# Substitutions in a minibinder against a cyclic phosphodiesterase-like protein

The target was a cyclic phosphodiesterase-like protein from Candidatus Roizmanbacteria.

Target sequence: MNFDISLWLIPKKEQEKQIEKTINSLTIKYSVFSFIPHITIYHFGTTSILNDINSFIDKKLAKTHRFNLDFERIDFSDIFTKTLFAKYKINTSLIDLYKTFHNKYKGIKDYQLTPHLSLIYKTNMNKGDKLKEAQNITLPLKITIDRLYVITKKNGDIKIDKDVLQWKIVHKLYLK

Starting binder: MSLIALLSALSDGELERLEKALKRELNRGFKKFQESQGEEDSEDLEKEFESALDRLDEFYEAEDERELLEMDSEEDEDQ

Backbone model:
């Protein structure tokens, strides 16, 4: 049985709460499940490194400062994991953090960073609905990342809306 | 009694010790499960690992909920 590990960047509590209201409104309207607002910085298809990754995070990132990300646009696709999402501009802080994990772990998983914050996961969501919601959503123009969560999920990456209920937090790091 | 109410009754030091204990149980459960691959008791050890995951996740989700309640109180207004 395989457990996936994801590393999530979390906006500061005030912005998390604001974005969560948007996610909750969408997930209620379209009858799917809510989830924690996050941007994935790395994803592994195995839990074999669970103890290693937590130790690495605590040692390597102990003095890492919180940083900002600038909102780019709301976008959508036919890919389930990119149903409707906010794109964020890449910056030096984000790339340096990604490279910290990539340099150590690319031999296990060569994850390609596409920084986005999902707002809803829904199979075959109507394109007209995605366009309408994208026009009506207001998000902070700048978010502050102040936490990194280590997330596990049984049976691979999410494939249907209820799979978000299987995400479990197993470690947190608060950035300086 | 909810988990949030239970955790709110604990001191910061008690919360830190609880977090460390839950992490120890997760790490122990993970090691046992990982070492049991292909053995007869692997299913039981997987369930123990999943239970440790659930307990740690519940602790962290309750911690997040407490922080939200504290943030609302810092606005100095019950709205």
């Amino acid at each position: 049985m395989n457990f996936d590990i994801s590393l999530w960047l979390i906006p500061k509590k005030e912005q998390e709460k604001q974005i969560e209201k948007t996610i909750n409104s969408l997930t209620i309207k379209y009858s799917v499940f809510s989830f924690i607002p996050h941007i994935t910085i790395y994803h592994f298809g195995t839990t074999s490194i669970l103890n290693d990754i937590n130790s690495f995070i605590d040692k390597k990132l102990a003095k890492t400062h919180r940083f900002n990300l600038d909102f780019e646009r709301i976008d959508f696709s036919d890919i389930f994991t990119k149903t409707l999402f906010a794109k964020y501009k890449i910056n030096t802080s984000l790339i340096d953090l990604y490279k910290t994990f990539h340099n150590k772990y690319k031999g296990i998983k060569d994850y390609q960073l596409t920084p986005h914050l999902s707002l809803i996961y829904k199979t075959n969501m109507n394109k007209g609905d995605k366009l309408k919601e994208a026009q009506n959503i207001t998000l902070p123009l700048k978010i502050t990342i102040d936490r990194l969560y280590v997330i596990t999920k049984k049976n691979g990456d999410i494939k249907i809306d209820k799979d978000v209920l299987q995400w479990k937090i197993v470690h947190k790091l608060y950035l300086k | 009694m909810s988990l949030i109410a239970l955790l709110s009754a604990l001191s910061d030091g008690e919360l830190e010790r609880l977090e460390k204990a839950l992490k120890r149980e997760l790490n122990r459960g993970f090691k046992k499960f990982q070492e049991s691959q292909g053995e007869e008791d692997s299913e039981d050890l997987e369930k123990e690992f999943e239970s440790a995951l659930d307990r740690l996740d519940e602790f962290y989700e309750a911690e997040d909920e407490r922080e939200l309640l504290e943030m609302d109180s810092e606005e100095d207004e019950d709205q």

Every structure and every effect on binding described here was predicted by computer, and none was measured.

## p.Glu46Arg/p.Asp57Trp/p.Glu63Leu

The candidate p.Glu46Arg/p.Asp57Trp/p.Glu63Leu was predicted to bind far worse than the starting design and could not be placed reliably on the target. In the binder's third helix, Glu46 and Glu63 had formed salt bridges with target Lys154 and Lys172, respectively, while Asp57 had hydrogen-bonded to the backbone of target Ile169. Removing these acids from a lysine-rich surface probably cost electrostatic attraction.

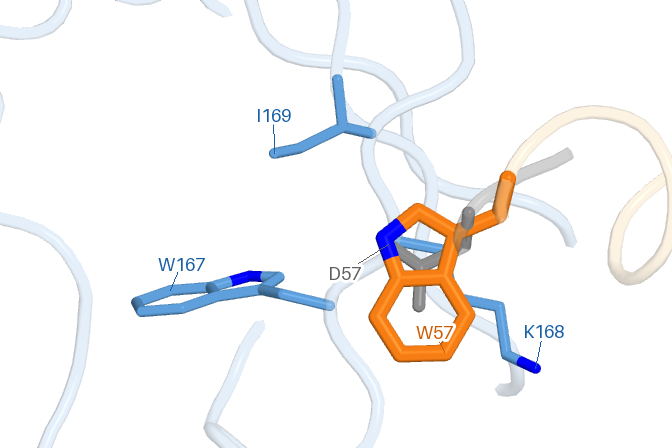
The p.Asp57Trp substitution near target Trp167, Lys168 and Ile169, with the old side chain gray, the new one orange and target residues blue. In every panel, a dashed line is a polar contact in that particular model; the text goes by what most predictions agree on, which may be fewer bonds.

## p.Leu53Ala/p.Leu56Asn/p.Glu63Asp

With p.Leu53Ala/p.Leu56Asn/p.Glu63Asp, predicted binding was far worse, and no dependable complex emerged. Binder Leu53 had rested on target Phe3, and Leu56 on target Val170. Alanine and asparagine offer less hydrophobic surface, and the shorter Asp63 may have struggled to reach target Lys172.

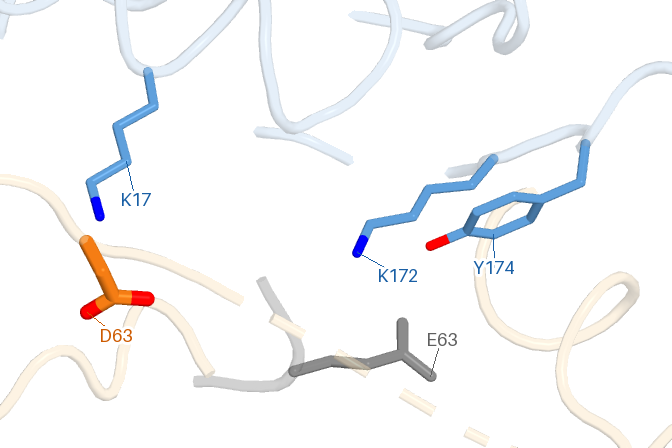
The p.Glu63Asp substitution, overlaid on the earlier pose, with target Lys17, Lys172 and Tyr174.

## p.Leu26Pro/p.Asp57Glu

The pair p.Leu26Pro/p.Asp57Glu was also predicted to bind far worse, leaving the binder's position uncertain. Leu26, in the binder's second helix, had leaned against target Val170. Proline lacks the backbone hydrogen that a helix needs and may have distorted this segment, although the longer Glu57 could also have disturbed the bond to target Ile169.

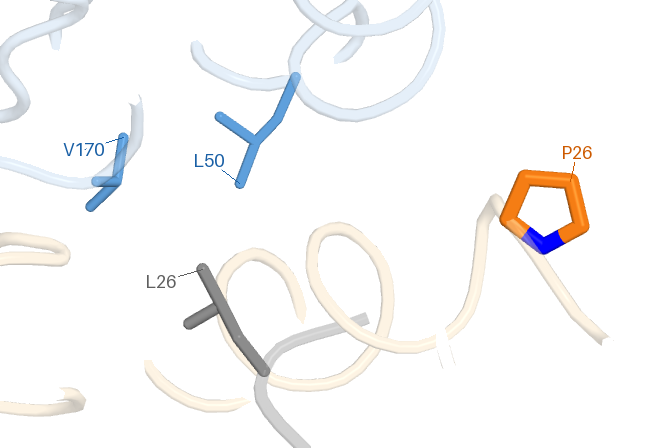
The p.Leu26Pro substitution, overlaid on the earlier pose, with target Leu50 and Val170.

## p.Glu46Tyr/p.Glu61Val

The p.Glu46Tyr/p.Glu61Val candidate was predicted to bind worse. Binder Tyr46 kept the contact with target Met1 but gave up the salt bridge to Lys154, and nearby binder Glu50 no longer nestled against target Phe3 and Lys154. Position 61 only grazed target Ile169 before and after, so the change at 46 seemed the likelier cause.

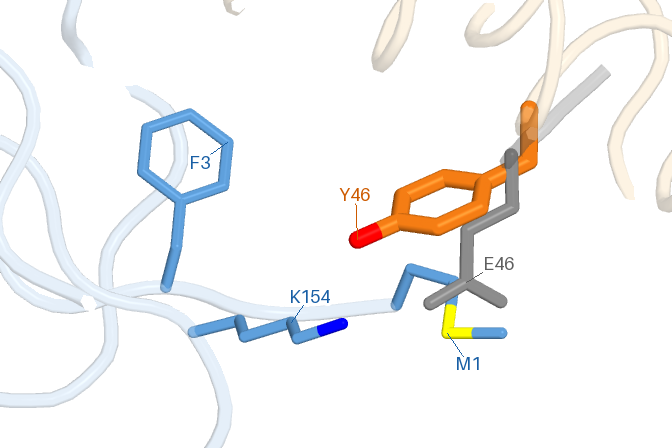
The p.Glu46Tyr substitution with target Met1, Phe3 and Lys154.

## p.Glu46Val/p.Asp64Leu

Combining p.Glu46Val/p.Asp64Leu gave worse predicted binding. Binder Val46 still touched target Met1 but could not pair with Lys154. Binder Asp64 had bridged target Lys13 and Lys172 and hydrogen-bonded to Tyr149, whereas leucine lay against target Glu16 and Ile36. Those new contacts, and relief from the like charge of Glu16, apparently did not repay the lost polar interactions.

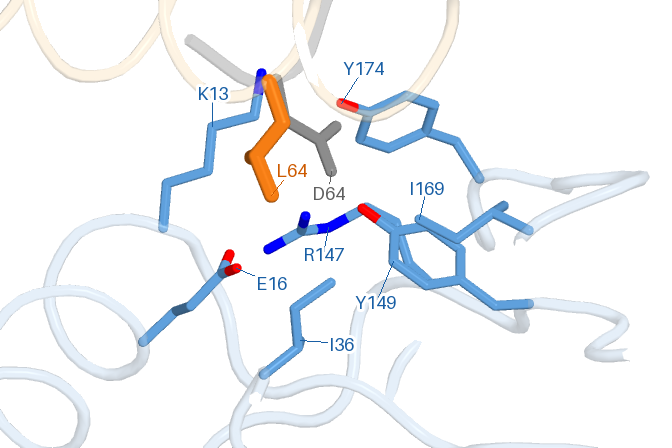
The p.Asp64Leu substitution amid target Lys13, Glu16, Ile36, Tyr149 and neighboring residues.

## p.Asp64Gln/p.Asp72Glu

For p.Asp64Gln/p.Asp72Glu, the prediction was far worse binding, without a trustworthy arrangement. Glutamine removed the charge that had engaged target Lys13 and Lys172. Glutamate kept the charge with which binder Asp72 had met target Lys17, but lengthened the side chain. The lost charge was a plausible cause, though it did not explain why this candidate fared worse than the one carrying Leu64.

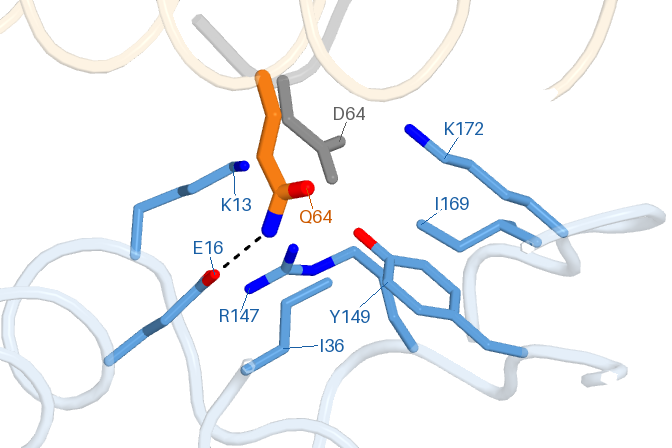
The p.Asp64Gln substitution with target Lys13, Tyr149, Lys172 and neighboring residues.

## p.Leu56Met/p.Met71Asn/p.Asp72Tyr

The substitutions p.Leu56Met/p.Met71Asn/p.Asp72Tyr were predicted to make binding far worse, and the complex was poorly defined. Binder Met71 had lain across Lys13, Glu14 and Lys17 on a target helix, a span that asparagine probably covered less well. Tyr72 could not preserve the salt bridge to target Lys17, and Met56 altered the side chain facing target Val170.

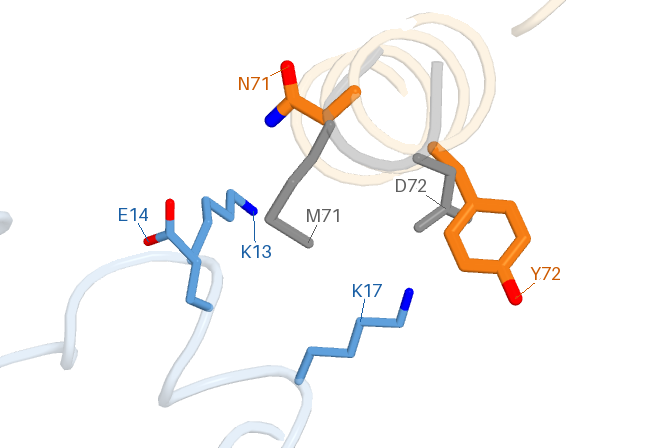
The p.Met71Asn/p.Asp72Tyr substitutions, overlaid on the earlier pose, with target Lys13, Glu14 and Lys17.

## p.Leu26Met/p.Tyr60Glu

The candidate carrying p.Leu26Met/p.Tyr60Glu was predicted to bind far worse and found no convincing placement. Binder Tyr60 had stretched along a target strand from Ile169 to Lys172. Exchanging its broad ring for a charged group probably weakened that packing, though Met26, replacing a leucine that touched target Val170, may have contributed.

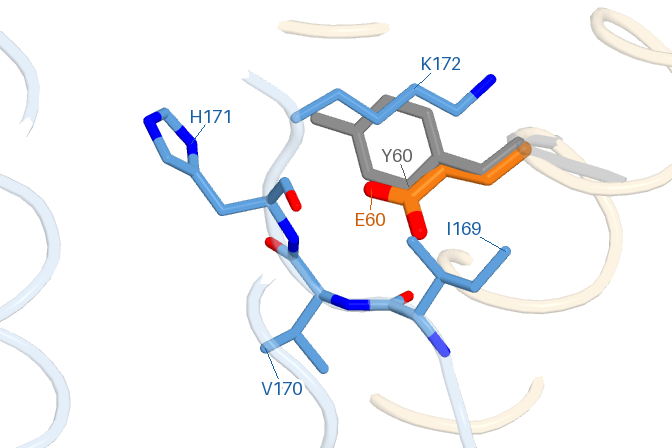
The p.Tyr60Glu substitution, overlaid on the earlier pose, with target Ile169, Val170, His171 and Lys172.

## p.Phe30Met/p.Glu46Arg

Far worse binding was predicted for p.Phe30Met/p.Glu46Arg, again with no reliable complex. Binder Phe30 had covered target Thr47, Ser48, Leu50 and Asn51, and methionine might have fitted there less well. Arg46 replaced the acid that had paired with target Lys154 by a positive charge, inviting repulsion.

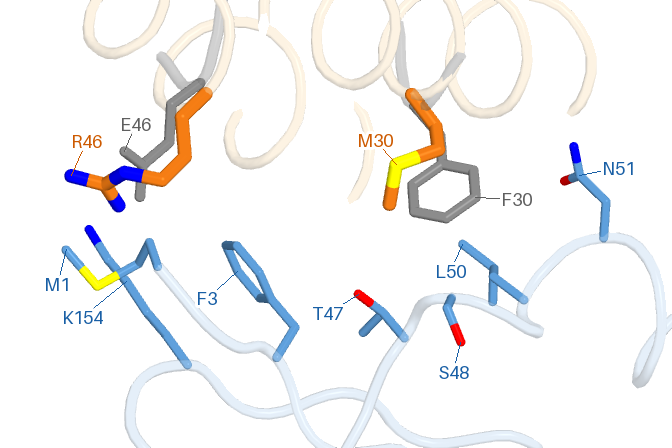
The p.Phe30Met/p.Glu46Arg substitutions, overlaid on the earlier pose, with target residues including Met1, Leu50, Asn51 and Lys154.

## p.Glu50Trp/p.Tyr60Leu/p.Leu68Asp

The combination p.Glu50Trp/p.Tyr60Leu/p.Leu68Asp was predicted to bind far worse, in an uncertain orientation. Binder Glu50 had touched target Phe3 and formed a salt bridge with Lys154, while Leu68 had only brushed target Lys13 and Lys17. Leu60 offered the target strand less surface than tyrosine, but no single substitution could be assigned the loss.

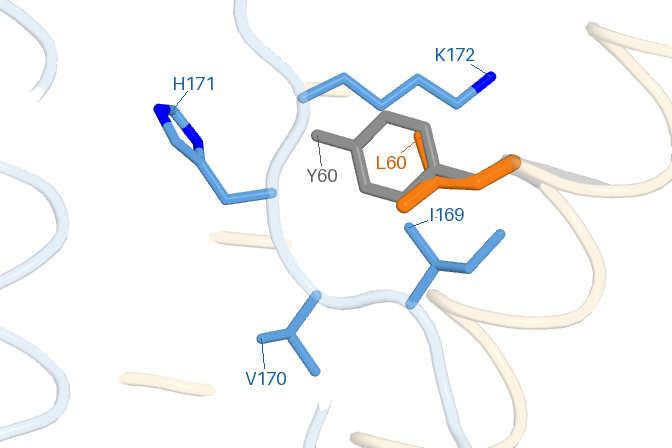
The p.Tyr60Leu substitution, overlaid on the earlier pose, with target Ile169 through Lys172.

## p.Glu46Arg/p.Glu63Ile

With p.Glu46Arg/p.Glu63Ile, predicted binding was far worse and the binder's placement doubtful. Neither new residue could sustain the earlier salt bridges to target Lys154 and Lys172. Every candidate lacking Glu46 had now fared worse, suggesting that its charge mattered, although each also carried other substitutions.

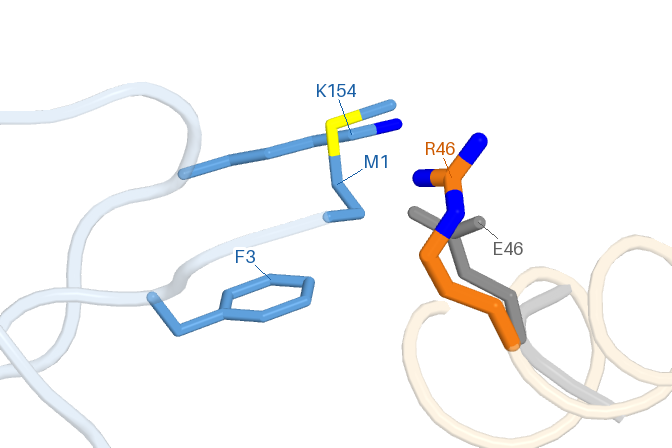
The p.Glu46Arg substitution with target Met1, Phe3 and Lys154.

## p.Leu53Val/p.Asp57Asn

The pair p.Leu53Val/p.Asp57Asn was predicted to bind better and replaced the starting sequence as the best design so far. Where binder Leu53 had touched target Phe3, valine settled against target Lys168 and Val170. Asn57, nearly the same shape as aspartate, retained the contact with Lys168 and the hydrogen bond to the Ile169 backbone. Its amide can donate a hydrogen bond as well as accept one, which may suit a strand edge, but neither substitution was tested alone.

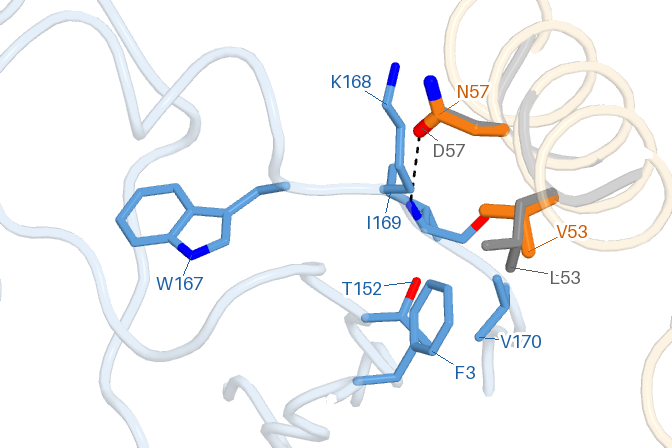
The p.Leu53Val/p.Asp57Asn substitutions with target residues including Phe3, Lys168, Ile169 and Val170.

## p.Phe30Glu/p.Glu50Trp/p.Asp78Arg

Adding p.Phe30Glu/p.Glu50Trp/p.Asp78Arg gave better predicted binding, and all were carried forward with Val53 and Asn57. Binder Glu30 still touched target Leu50 and now hydrogen-bonded to the backbone of Leu50 and Asn51, where a carboxylate can cap the start of a helix. Binder Asn27 also gained a hydrogen bond to Asn51.

Binder Trp50 surrendered the salt bridge to target Lys154 but spread over Phe3, Thr152, Lys153 and Lys154. Position 78 made no lasting contact in either form. The gain therefore probably arose at 30, 50 or both, and the earlier loss with Trp50 likely reflected its accompanying residues.

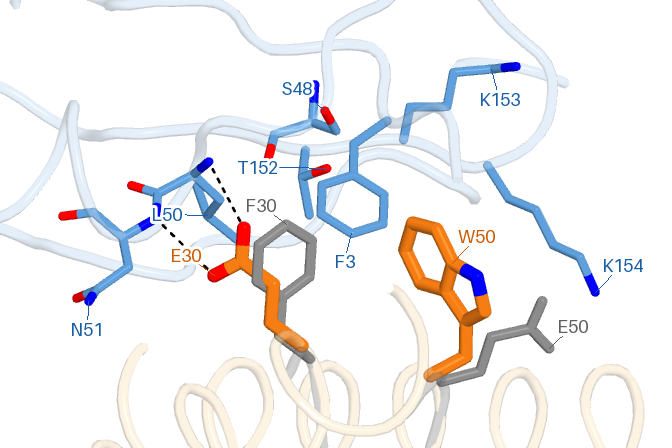
The p.Phe30Glu/p.Glu50Trp substitutions with target Phe3, Ser48, Leu50, Asn51 and Thr152 through Lys154.

## p.Gln37Glu/p.Tyr60Leu/p.Asp64Thr

The candidate p.Gln37Glu/p.Tyr60Leu/p.Asp64Thr was predicted to bind worse than the best design so far. In a binder loop, Glu37 lost glutamine's hydrogen bond to the backbone of target Met1. Leu60 kept most of tyrosine's contacts but no longer reached target His171. Thr64 hydrogen-bonded to target Lys172, yet forfeited the salt bridges to Lys13 and Lys172 and the bond to Tyr149. Any of these losses could have contributed.

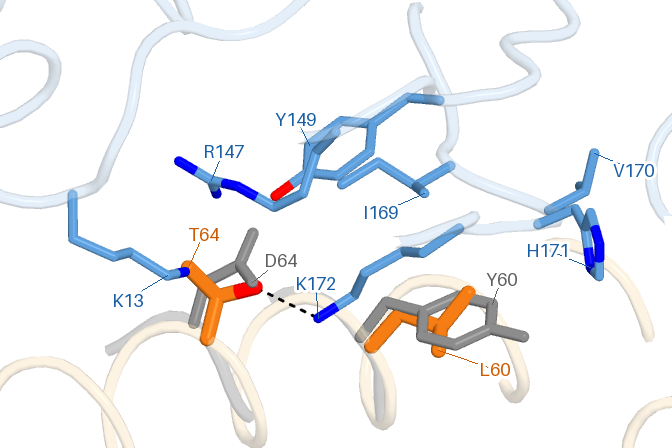
The p.Tyr60Leu/p.Asp64Thr substitutions with target residues including Lys13, Tyr149, His171 and Lys172.

## p.Ser42Tyr/p.Leu68Asp

With p.Ser42Tyr/p.Leu68Asp, predicted binding was essentially unchanged, and neither substitution was kept. Binder Ser42 had made no steady contact, and tyrosine only skimmed target Met1. Asp68 turned leucine's glancing contacts into salt bridges with target Lys13 and Lys17. However, binder Asp72 lost its bridge to Lys17 and Glu67 stopped packing against Lys13, so the new acid apparently competed for lysines that were already engaged.

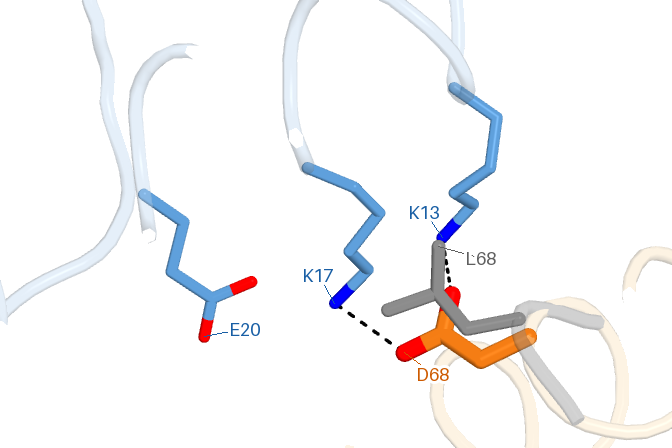
The p.Leu68Asp substitution with target Lys13, Lys17 and Glu20.

## What the target wants from a binder

The best design overall carried p.Phe30Glu/p.Glu50Trp/p.Leu53Val/p.Asp57Asn/p.Asp78Arg. It was predicted to bind far better than the starting design, with a confidently modelled interface.

Final binder: MSLIALLSALSDGELERLEKALKRELNRGEKKFQESQGEEDSEDLEKEFWSAVDRLNEFYEAEDERELLEMDSEEDERQ

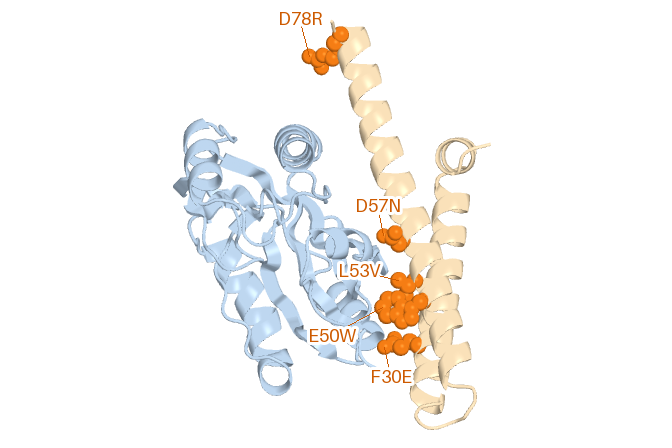
The final complex, with the target pale blue, the binder pale orange and side chains that differ from the start as orange spheres.

Along the target strand from Lys168 to Lys172, the predictions favored hydrophobic binder residues around Val170, namely Leu26, Val53, Leu56 and the aromatic Tyr60, with Asn57 bonding to the backbone. Beside this core, they favored a broad ring at binder position 50 against target Phe3 and Thr152 to Lys154, and a hydrogen-bond acceptor at 30 facing the backbone of target Leu50 and Asn51.

The surrounding target lysines were matched by binder acids: Asp54 with Lys168, Glu63 with Lys172, Asp64 with Lys13 and Lys172, Glu67 with Lys13, and Asp72 with Lys17, beside the nonpolar Met71. The predictions also favored keeping Glu46, although its salt bridge was not evident in the final complex.

The changes they disfavored included proline within a helix, alanine or asparagine in place of the core leucines, replacement of Tyr60, and loss of the acids at 46, 63 or 64. An extra acid beside lysines that were already paired brought no evident gain. Because substitutions were always made together, these preferences were inferred from combinations.